# Substitutions in a Nanobody Designed Against a DUF7574 Protein

The target is a DUF7574 domain-containing protein from Actinomycetes.

Target sequence: MRANIYFSPEKSGLSIVGELDFSDGNYCFNYTVVWQNNTTHRLYMADDAGCSCPSPFEDTAIGDLTEITTPQVLITHLNKRFAAASNPSCDLGDIGALIQKARDIGNFTIDRAA

Starting nanobody, numbered sequentially along the chain: EVQLQASGGGFVQPGGSLRLSCAASGYDFSKYNMGWFRQAPGKEREFVSAINKKSGSGTYYADSVKGRFTISRDNSKNTVYLQMNSLRAEDTATYYCAPLPLLGGGGGAGGYDYWGQGTQVTVSS

Backbone model:
């Protein structure tokens, strides 16, 4: 009954910044997706992989997302995923574009007790 | 410029069928997953169905339409389809197609730009 954060992110107060597919694209998916919280503008990521029966991220709640607290968190994660993939659908240009967009729009400020 | 033209809507009685089409241009259609969304007056736009970019690959449906609606695509025609069977009054809405995932801040902040005008489906006795 929970709205799927991938198909209907706005119902959870999220927007999708971008997606990368680390699968070879045949019948299956292997995504990293970056979301932005529409209120705080903070960025979050999650990975999900599967084949056609389960919807992407159907079991992913907001609490399962990993906050991208600095651009380096995203850079390190994506580089690791790309190095592990044998024939990914995404390329280094796609990865670089997502990183740059995250840098441009993300809120990386640290909450202080003020 | 991305353009998405949905068509095939109409007025039908409950239990009837319609087939929607969405012709896409201005981008490489074959590289994007596609989705159908709908919006009834006074309600938020909601997800209906999605299909992966490769023919014969995964299809996904909102629970409210599973078993009644079938999504398909023809990459040679840059077109995605929605076959709607066993239509109900609650399916009444404007139906929109879009490449997935929806990007930007408002169900796409560019949602209006590549949502197009949609196609109206009205199910009433």
């Amino acid at each position: 009954m929970r709205a799927n954060i991938y198909f209907s992110p706005e119902k959870s107060g999220l927007s999708i910044v971008g997606e990368l597919d680390f699968s070879d694209g045949n019948y299956c998916f292997n995504y990293t997706v970056v979301w932005q919280n529409n209120t705080t503008h903070r960025l979050y990521m999650a990975d999900d992989a599967g084949c056609s029966c389960p919807s992407p991220f159907e079991d992913t709640a907001i609490g399962d997302l990993t906050e991208i607290t600095t651009p380096q968190v995203l850079i390190t994660h994506l580089n690791k995923r790309f190095a592990a993939a044998s024939n990914p659908s995404c390329d280094l240009g796609d990865i670089g574009a997502l990183i740059q967009k995250a840098r441009d729009i993300g809120n990386f400020t640290i909450d202080r007790a003020a | 410029e991305v353009q998405l033209q949905a068509s095939g809507g109409g007025f039908v009685q409950p239990g009837g069928s319609l087939r929607l089409s969405c012709a896409a241009s201005g981008y490489d259609f074959s590289k994007y997953n596609m989705g159908w969304f709908r919006q009834a007056p006074g309600k938020e736009r909601e997800f209906v169905s999605a299909i992966n970019k490769k023919s014969g690959s995964g299809t996904y449906y909102a629970d409210s339409v599973k078993g009644r609606f079938t999504i398909s695509r023809d990459n040679s025609k840059n077109t995605v389809y929605l076959q709607m069977n066993s239509l109900r009054a609650e399916d009444t809405a404007t139906y929109y197609c879009a490449p997935l995932p929806l990007l930007g801040g408002g169900g796409g902040a560019g949602g209006y730009d590549y949502w197009g005008q949609g196609t109206q489906v009205t199910v009433s006795s």

All structures and outcomes here are computed predictions, untested by experiment.

1. Asn33→Tyr, in the binder's CDR1, is strongly disfavored by the calculation. The asparagine hydrogen-bonds to target Tyr31, whereas the mutant cannot be placed reliably on the target. A rigid aromatic ring may be too bulky for this site.

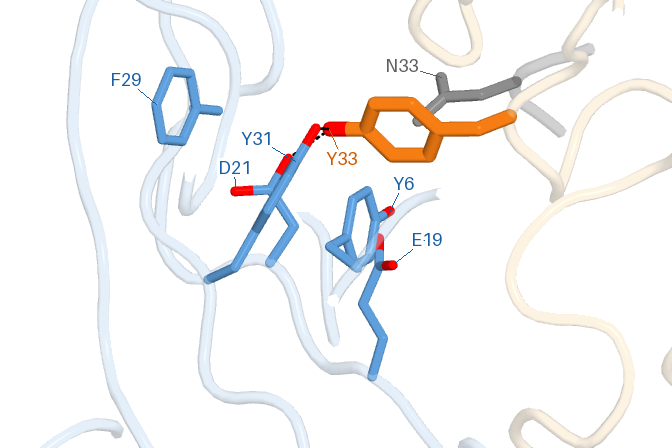
Asn33→Tyr near target Tyr6, Phe29 and Tyr31, with the old side chain gray, the new one orange and target residues blue. Throughout, dashed lines are the polar contacts of just the one model drawn; the discussion ignores those that don't recur across predictions.

2. Leu103→Ile, in CDR3, leaves predicted affinity essentially unchanged. Leucine rests against target Ile16, while isoleucine only grazes that residue and its surroundings, and binder Ser57 loses contact with target Tyr27. Close packing here appears dispensable. The starting design remains the current lead.

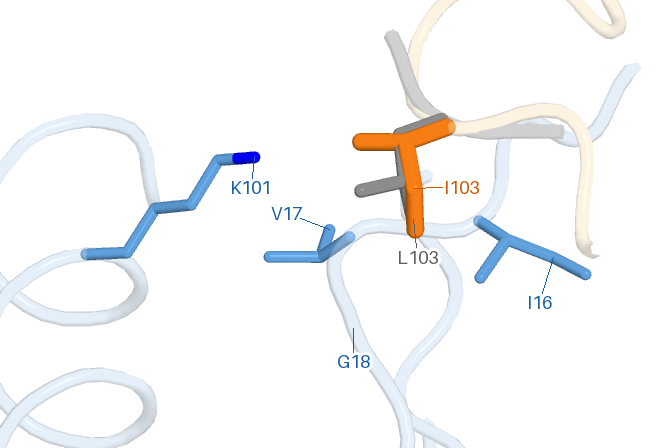
Leu103→Ile beside target Ile16, Val17, Gly18 and Lys101.

3. Leu100→Tyr with Gly105→Ile, both in CDR3, gives much lower predicted affinity. In the current lead, Leu100 lies against target Phe7 and Gly105 brushes target Ser15; the mutant's placement is uncertain. Either larger side chain could crowd the loop.

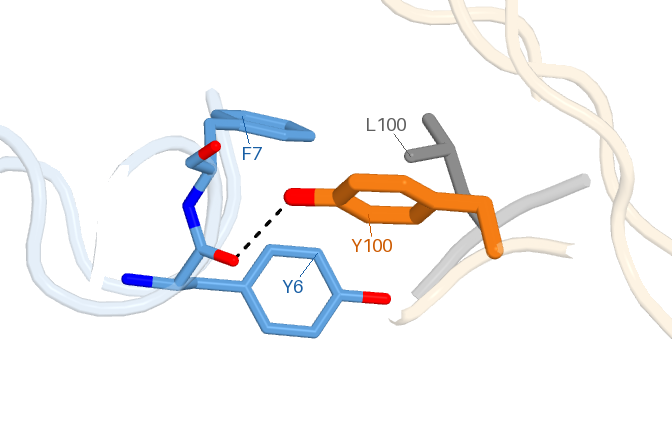
Leu100→Tyr beside target Tyr6 and Phe7.

4. Lys54→Gly in CDR2, combined with Leu100→Gly and Leu102→Ala in CDR3, is predicted to destabilize the complex greatly. The original side chains meet target Gly25, Phe7 and, faintly, Ile16, respectively. No dependable arrangement emerges, perhaps because trimming them removes packing surface and loosens both loops.

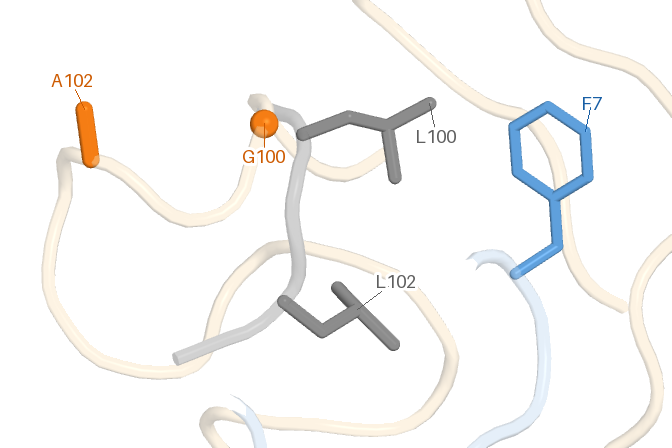
Leu102→Ala and Leu100→Gly near target Phe7, with the mutant laid onto the earlier design's pose.

5. The calculation strongly disfavors Ala50→Thr and Ser57→Thr in CDR2 together with Leu102→Lys. Ala50 sits against target Phe7 and Ser57 against target Tyr27, while Leu102 skims target Ile16. The mutant has no trustworthy docked structure. Branched threonines may fit poorly against the rings, but the new charge could also be responsible.

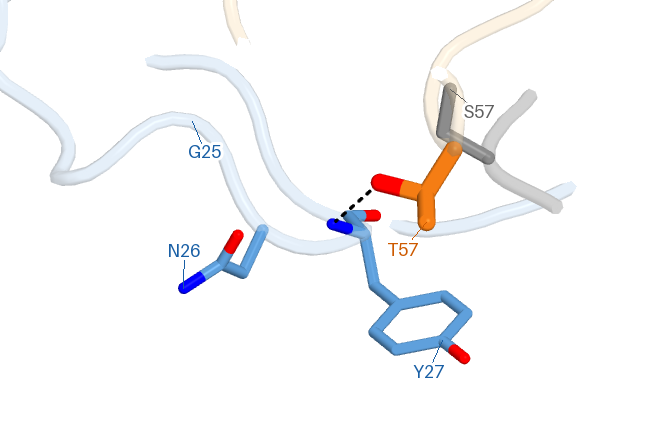
Ser57→Thr beside target Gly25, Asn26 and Tyr27.

6. Gly105→Ser makes no appreciable difference to predicted affinity and is not retained. Glycine's glancing contact with target Ser15 disappears, and serine finds no lasting partner, suggesting that this position lies at the margin of the interface.

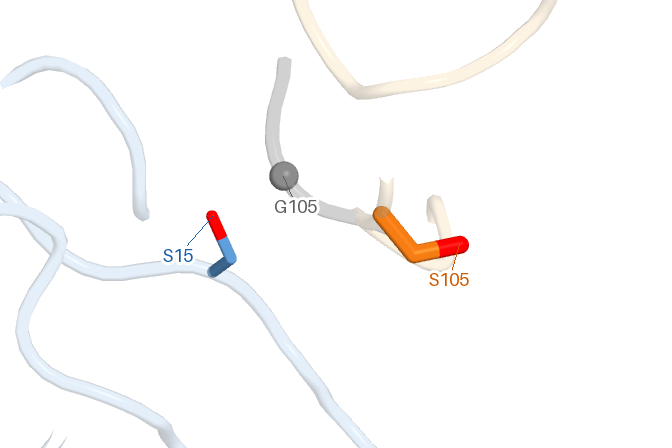
Gly105→Ser near target Ser15.

7. With Leu102→Asp, Gly104→Leu and Gly105→Leu in CDR3, predicted affinity is far lower. In the current lead, Gly104 forms a main-chain hydrogen bond with the backbone of target Ile16, on a strand. The mutant's position is unresolved. Replacing glycines may restrict the loop's approach, although the aspartate's effect cannot be separated out.

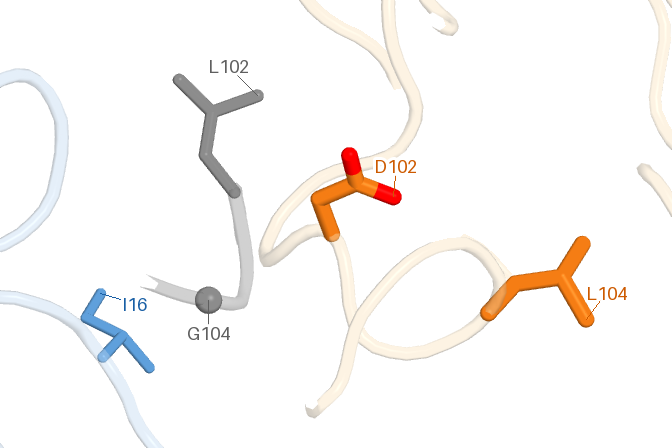
Gly104→Leu and Leu102→Asp near target Ile16, with the mutant laid onto the earlier design's pose.

8. Pro101→Gly with Leu102→Ile is disfavored by the calculation. The proline, in CDR3, nestles against target Tyr6, Ile16 and Glu19, while Leu102 makes only marginal contact. The mutant docks unreliably, plausibly because glycine offers neither proline's nonpolar surface nor its rigidity.

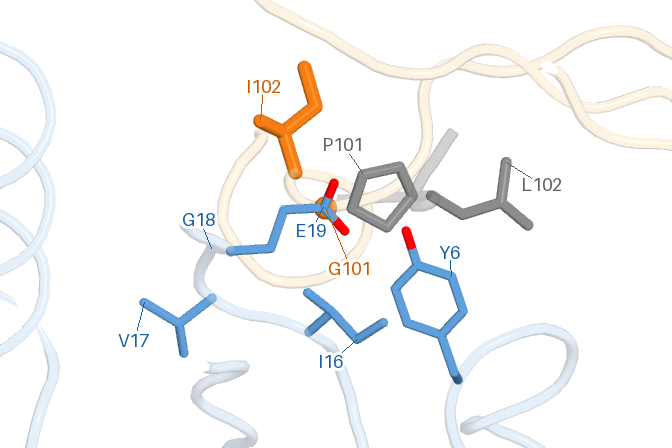
Pro101→Gly and Leu102→Ile near target Tyr6 and Ile16 through Glu19.

9. Gly58→Leu in CDR2, with Pro101→Arg and Leu103→Asn, yields about the same predicted affinity. Where glycine only grazed target Ser52, Leu58 meets target Tyr27, Cys28 and Ser52. Arg101 keeps contact with target Ile16, forms a salt bridge with Glu19 and hydrogen-bonds to the Tyr6 backbone. The binder shifts, and CDR2 gains hydrogen bonds to target Asp24 and Asn26. However, Asn103 disengages and Gly104 loses its backbone bond. Gains and losses seem to cancel, and the current lead stands.

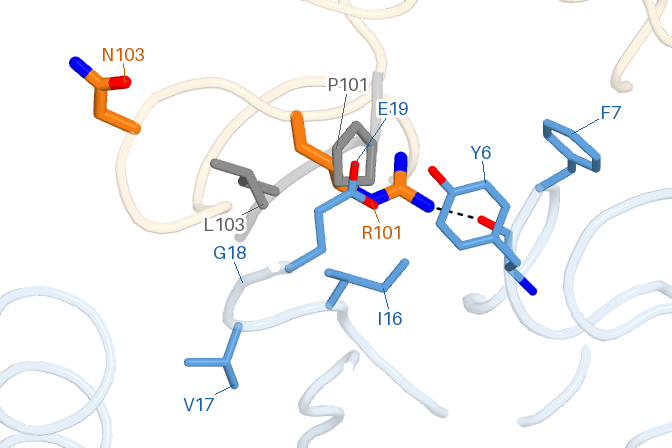
Pro101→Arg and Leu103→Asn near target Tyr6, Phe7 and Ile16 through Glu19.

10. Pro101→Glu alone is predicted to destabilize the complex severely. No credible binding geometry is found. The substitution removes the ring that meets target Tyr6 and Ile16 and would put a carboxylate beside target Glu19, so charge repulsion is a likely contributor.

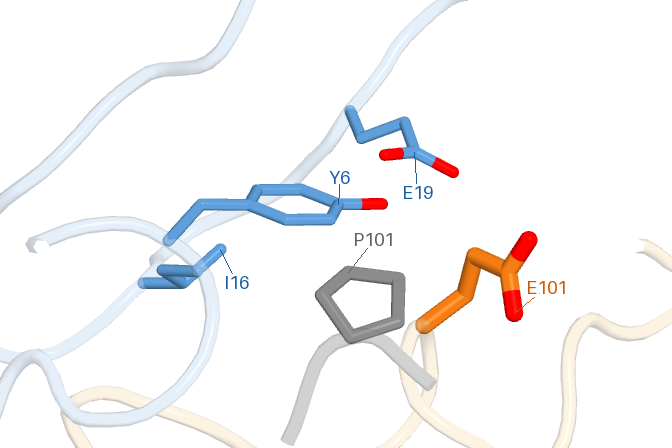
Pro101→Glu near target Tyr6, Ile16 and Glu19, with the mutant laid onto the earlier design's pose.

11. Predicted affinity is lower for Leu100→Val with Leu103→Phe. Valine still reaches target Phe7, but phenylalanine gives up leucine's contact with target Ile16, and binder Asp63 newly touches target Met1. Since position 103 has loosened before without penalty, the lost contact does not fully explain the result.

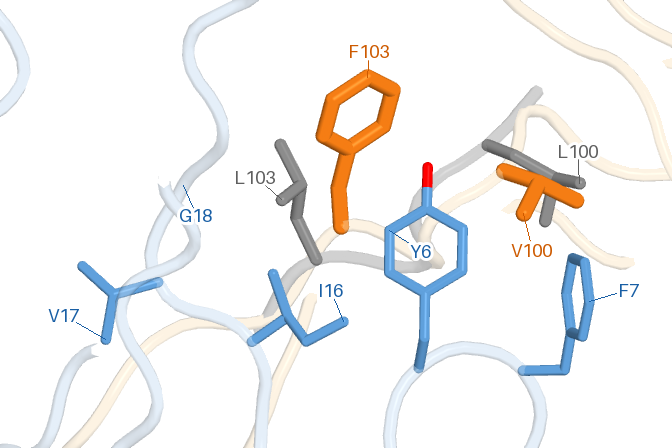
Leu103→Phe and Leu100→Val near target Tyr6, Phe7 and Ile16 through Gly18.

12. Asn52→Leu, in CDR2, is favored by the calculation. Asparagine has no consistent partner, whereas leucine lies against target Phe29. Covering that aromatic ring with a nonpolar side chain apparently outweighs the loss of contact between binder Tyr60 and target Pro54. This mutant becomes the current lead.

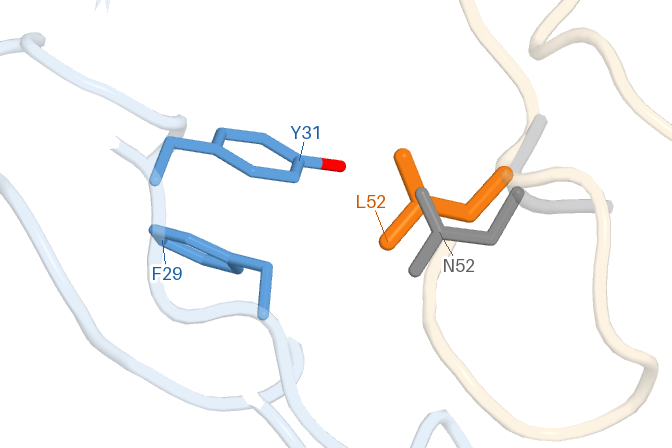
Asn52→Leu beside target Phe29 and Tyr31.

13. Pro101→Asp lowers predicted affinity sharply. Proline's contacts with target Tyr6, Ile16 and Glu19 give way to an uncertain placement. Both acidic residues thus behave alike, supporting the inference that negative charge is unwelcome near target Glu19.

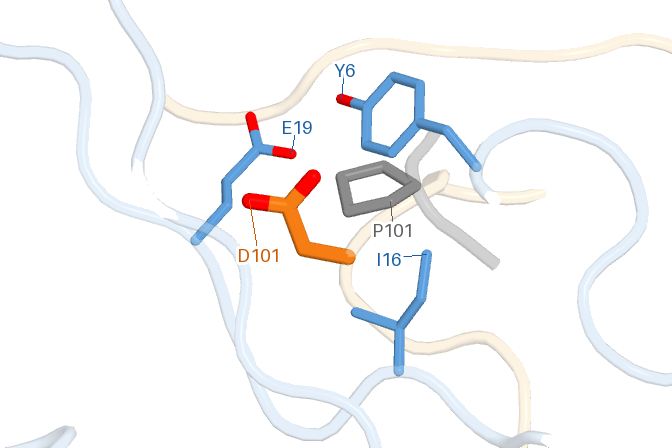
Pro101→Asp beside target Tyr6, Ile16 and Glu19.

14. Lys54→Tyr with Pro101→Arg is heavily disfavored by the calculation. In the current lead, Lys54 lies along target Gly25 and hydrogen-bonds to its backbone; the mutant cannot be docked convincingly. Tyrosine may suit this loop poorly, or Arg101 may be tolerated only with the substitutions that accompanied it in mutant 9.

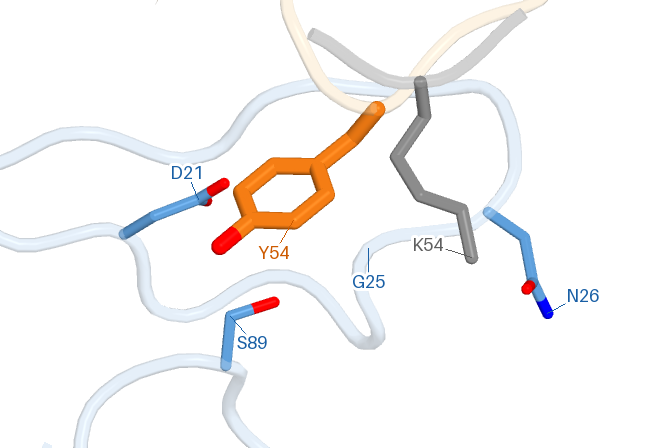
Lys54→Tyr near target Asp21, Gly25, Asn26 and Ser89, with the mutant laid onto the earlier design's pose.

15. Leu52→Thr and Ser55→Pro in CDR2, together with Pro101→Ser, give far lower predicted affinity. Thr52 leaves target Phe29 and merely brushes Tyr31, position 55 stays peripheral, and Ser101 retains only target Glu19. The binder shifts, and Leu103 loses target Ile16. New salt bridges, from binder Lys31 to target Asp94 and binder Lys53 to target Glu19, apparently cannot make up for the lost nonpolar packing.

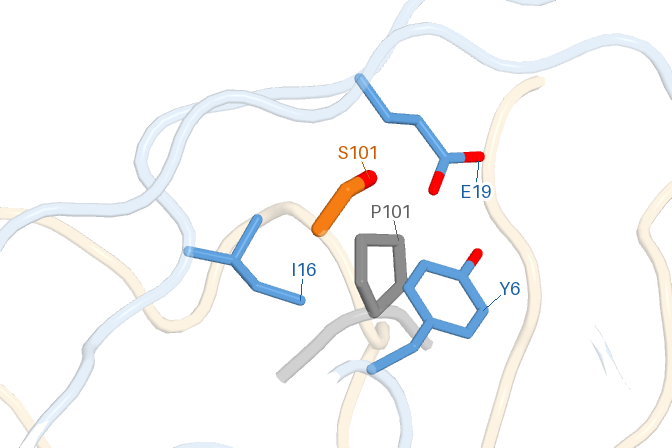
Pro101→Ser beside target Tyr6, Ile16 and Glu19.

16. Leu52→Phe with Gly105→Gln is predicted to stabilize the complex. Phenylalanine keeps target Phe29 and also reaches Tyr31 and Pro56, ring-bearing residues well suited to an aromatic partner. Gln105 makes only light contacts, including target Ser15 and Gln36, where glycine had none that persisted. The contacts point toward Phe52, although neither substitution is tested alone. Both enter the current lead.

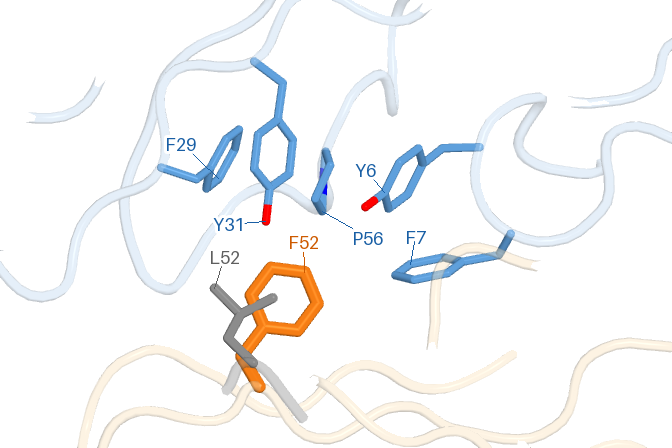
Leu52→Phe among target Tyr6, Phe7, Phe29, Tyr31 and Pro56.

17. Predicted affinity is higher with Asn33→Met, Phe52→Leu and Lys53→Arg. Methionine trades the hydrogen bond to target Tyr31 for packing against Tyr6 and Tyr31; its flexible chain may fit where tyrosine's ring could not. Leu52 releases target Tyr31 and Pro56 but holds Phe29 and adds Cys28. Replacing a lysine that has no lasting partner in the current lead, Arg53 contacts target Gly25 and hydrogen-bonds to Ser89. Binder Tyr60 also gains a hydrogen bond to the backbone of target Cys51. The gain belongs to the combination, which is carried forward.

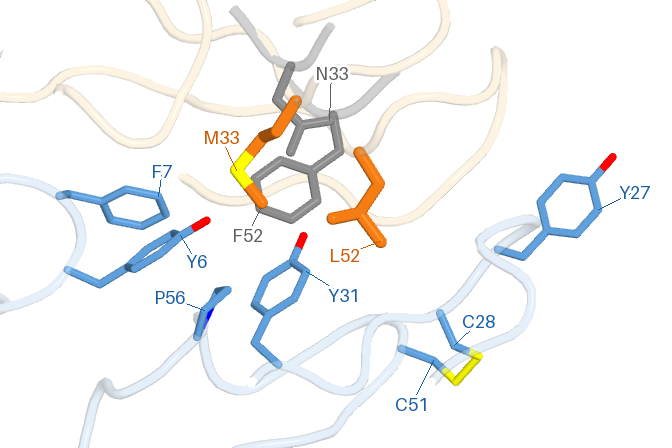
Phe52→Leu and Asn33→Met near target Tyr6, Phe7, Cys28, Phe29's neighbor Tyr27, Tyr31 and Pro56.

Mutant 17 is the best design overall. It differs from the start by Asn33→Met, Asn52→Leu, Lys53→Arg and Gly105→Gln, and its confidently modelled complex is strongly favored over the original.

Final sequence: EVQLQASGGGFVQPGGSLRLSCAASGYDFSKYMMGWFRQAPGKEREFVSAILRKSGSGTYYADSVKGRFTISRDNSKNTVYLQMNSLRAEDTATYYCAPLPLLGQGGGAGGYDYWGQGTQVTVSS

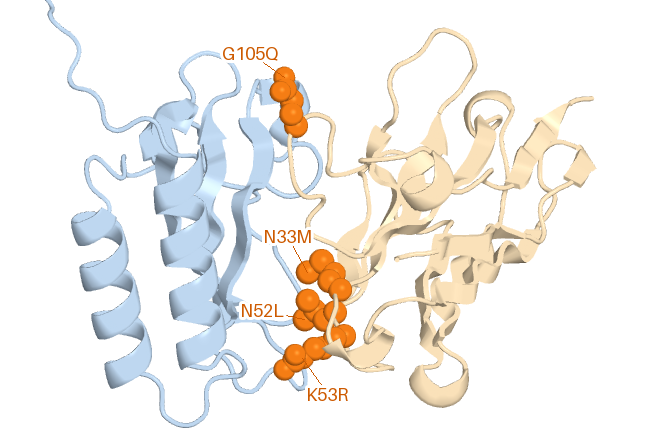
The final complex, with the target pale blue, the binder pale orange and side chains that differ from the start as orange spheres.

The predictions favor a binder that covers the target's aromatic residues with well-fitted nonpolar side chains. Binder Phe47, Ala50, Tyr60 and Leu100 surround target Phe7, with Tyr60 extending to the target loop from Cys51 to Pro56. Position 52 is best served by a hydrophobic residue, leucine or phenylalanine, against target Phe29, and flexible Met33 suits target Tyr6 and Tyr31 in the final combination. Compact Pro101 meets target Tyr6, Ile16 and Glu19, while Gly104 pairs with the Ile16 backbone. Arg53, Lys54 and Ser57 supply polar side chains along the target loop from Gly25 to Tyr27. Positions 103 and 105 tolerate modest changes.

The calculations argue most clearly against an acidic residue at binder position 101 and tyrosine at 33. Replacing Leu100, Lys54 or Gly104 also warrants caution, although those substitutions are disfavored only as parts of combinations.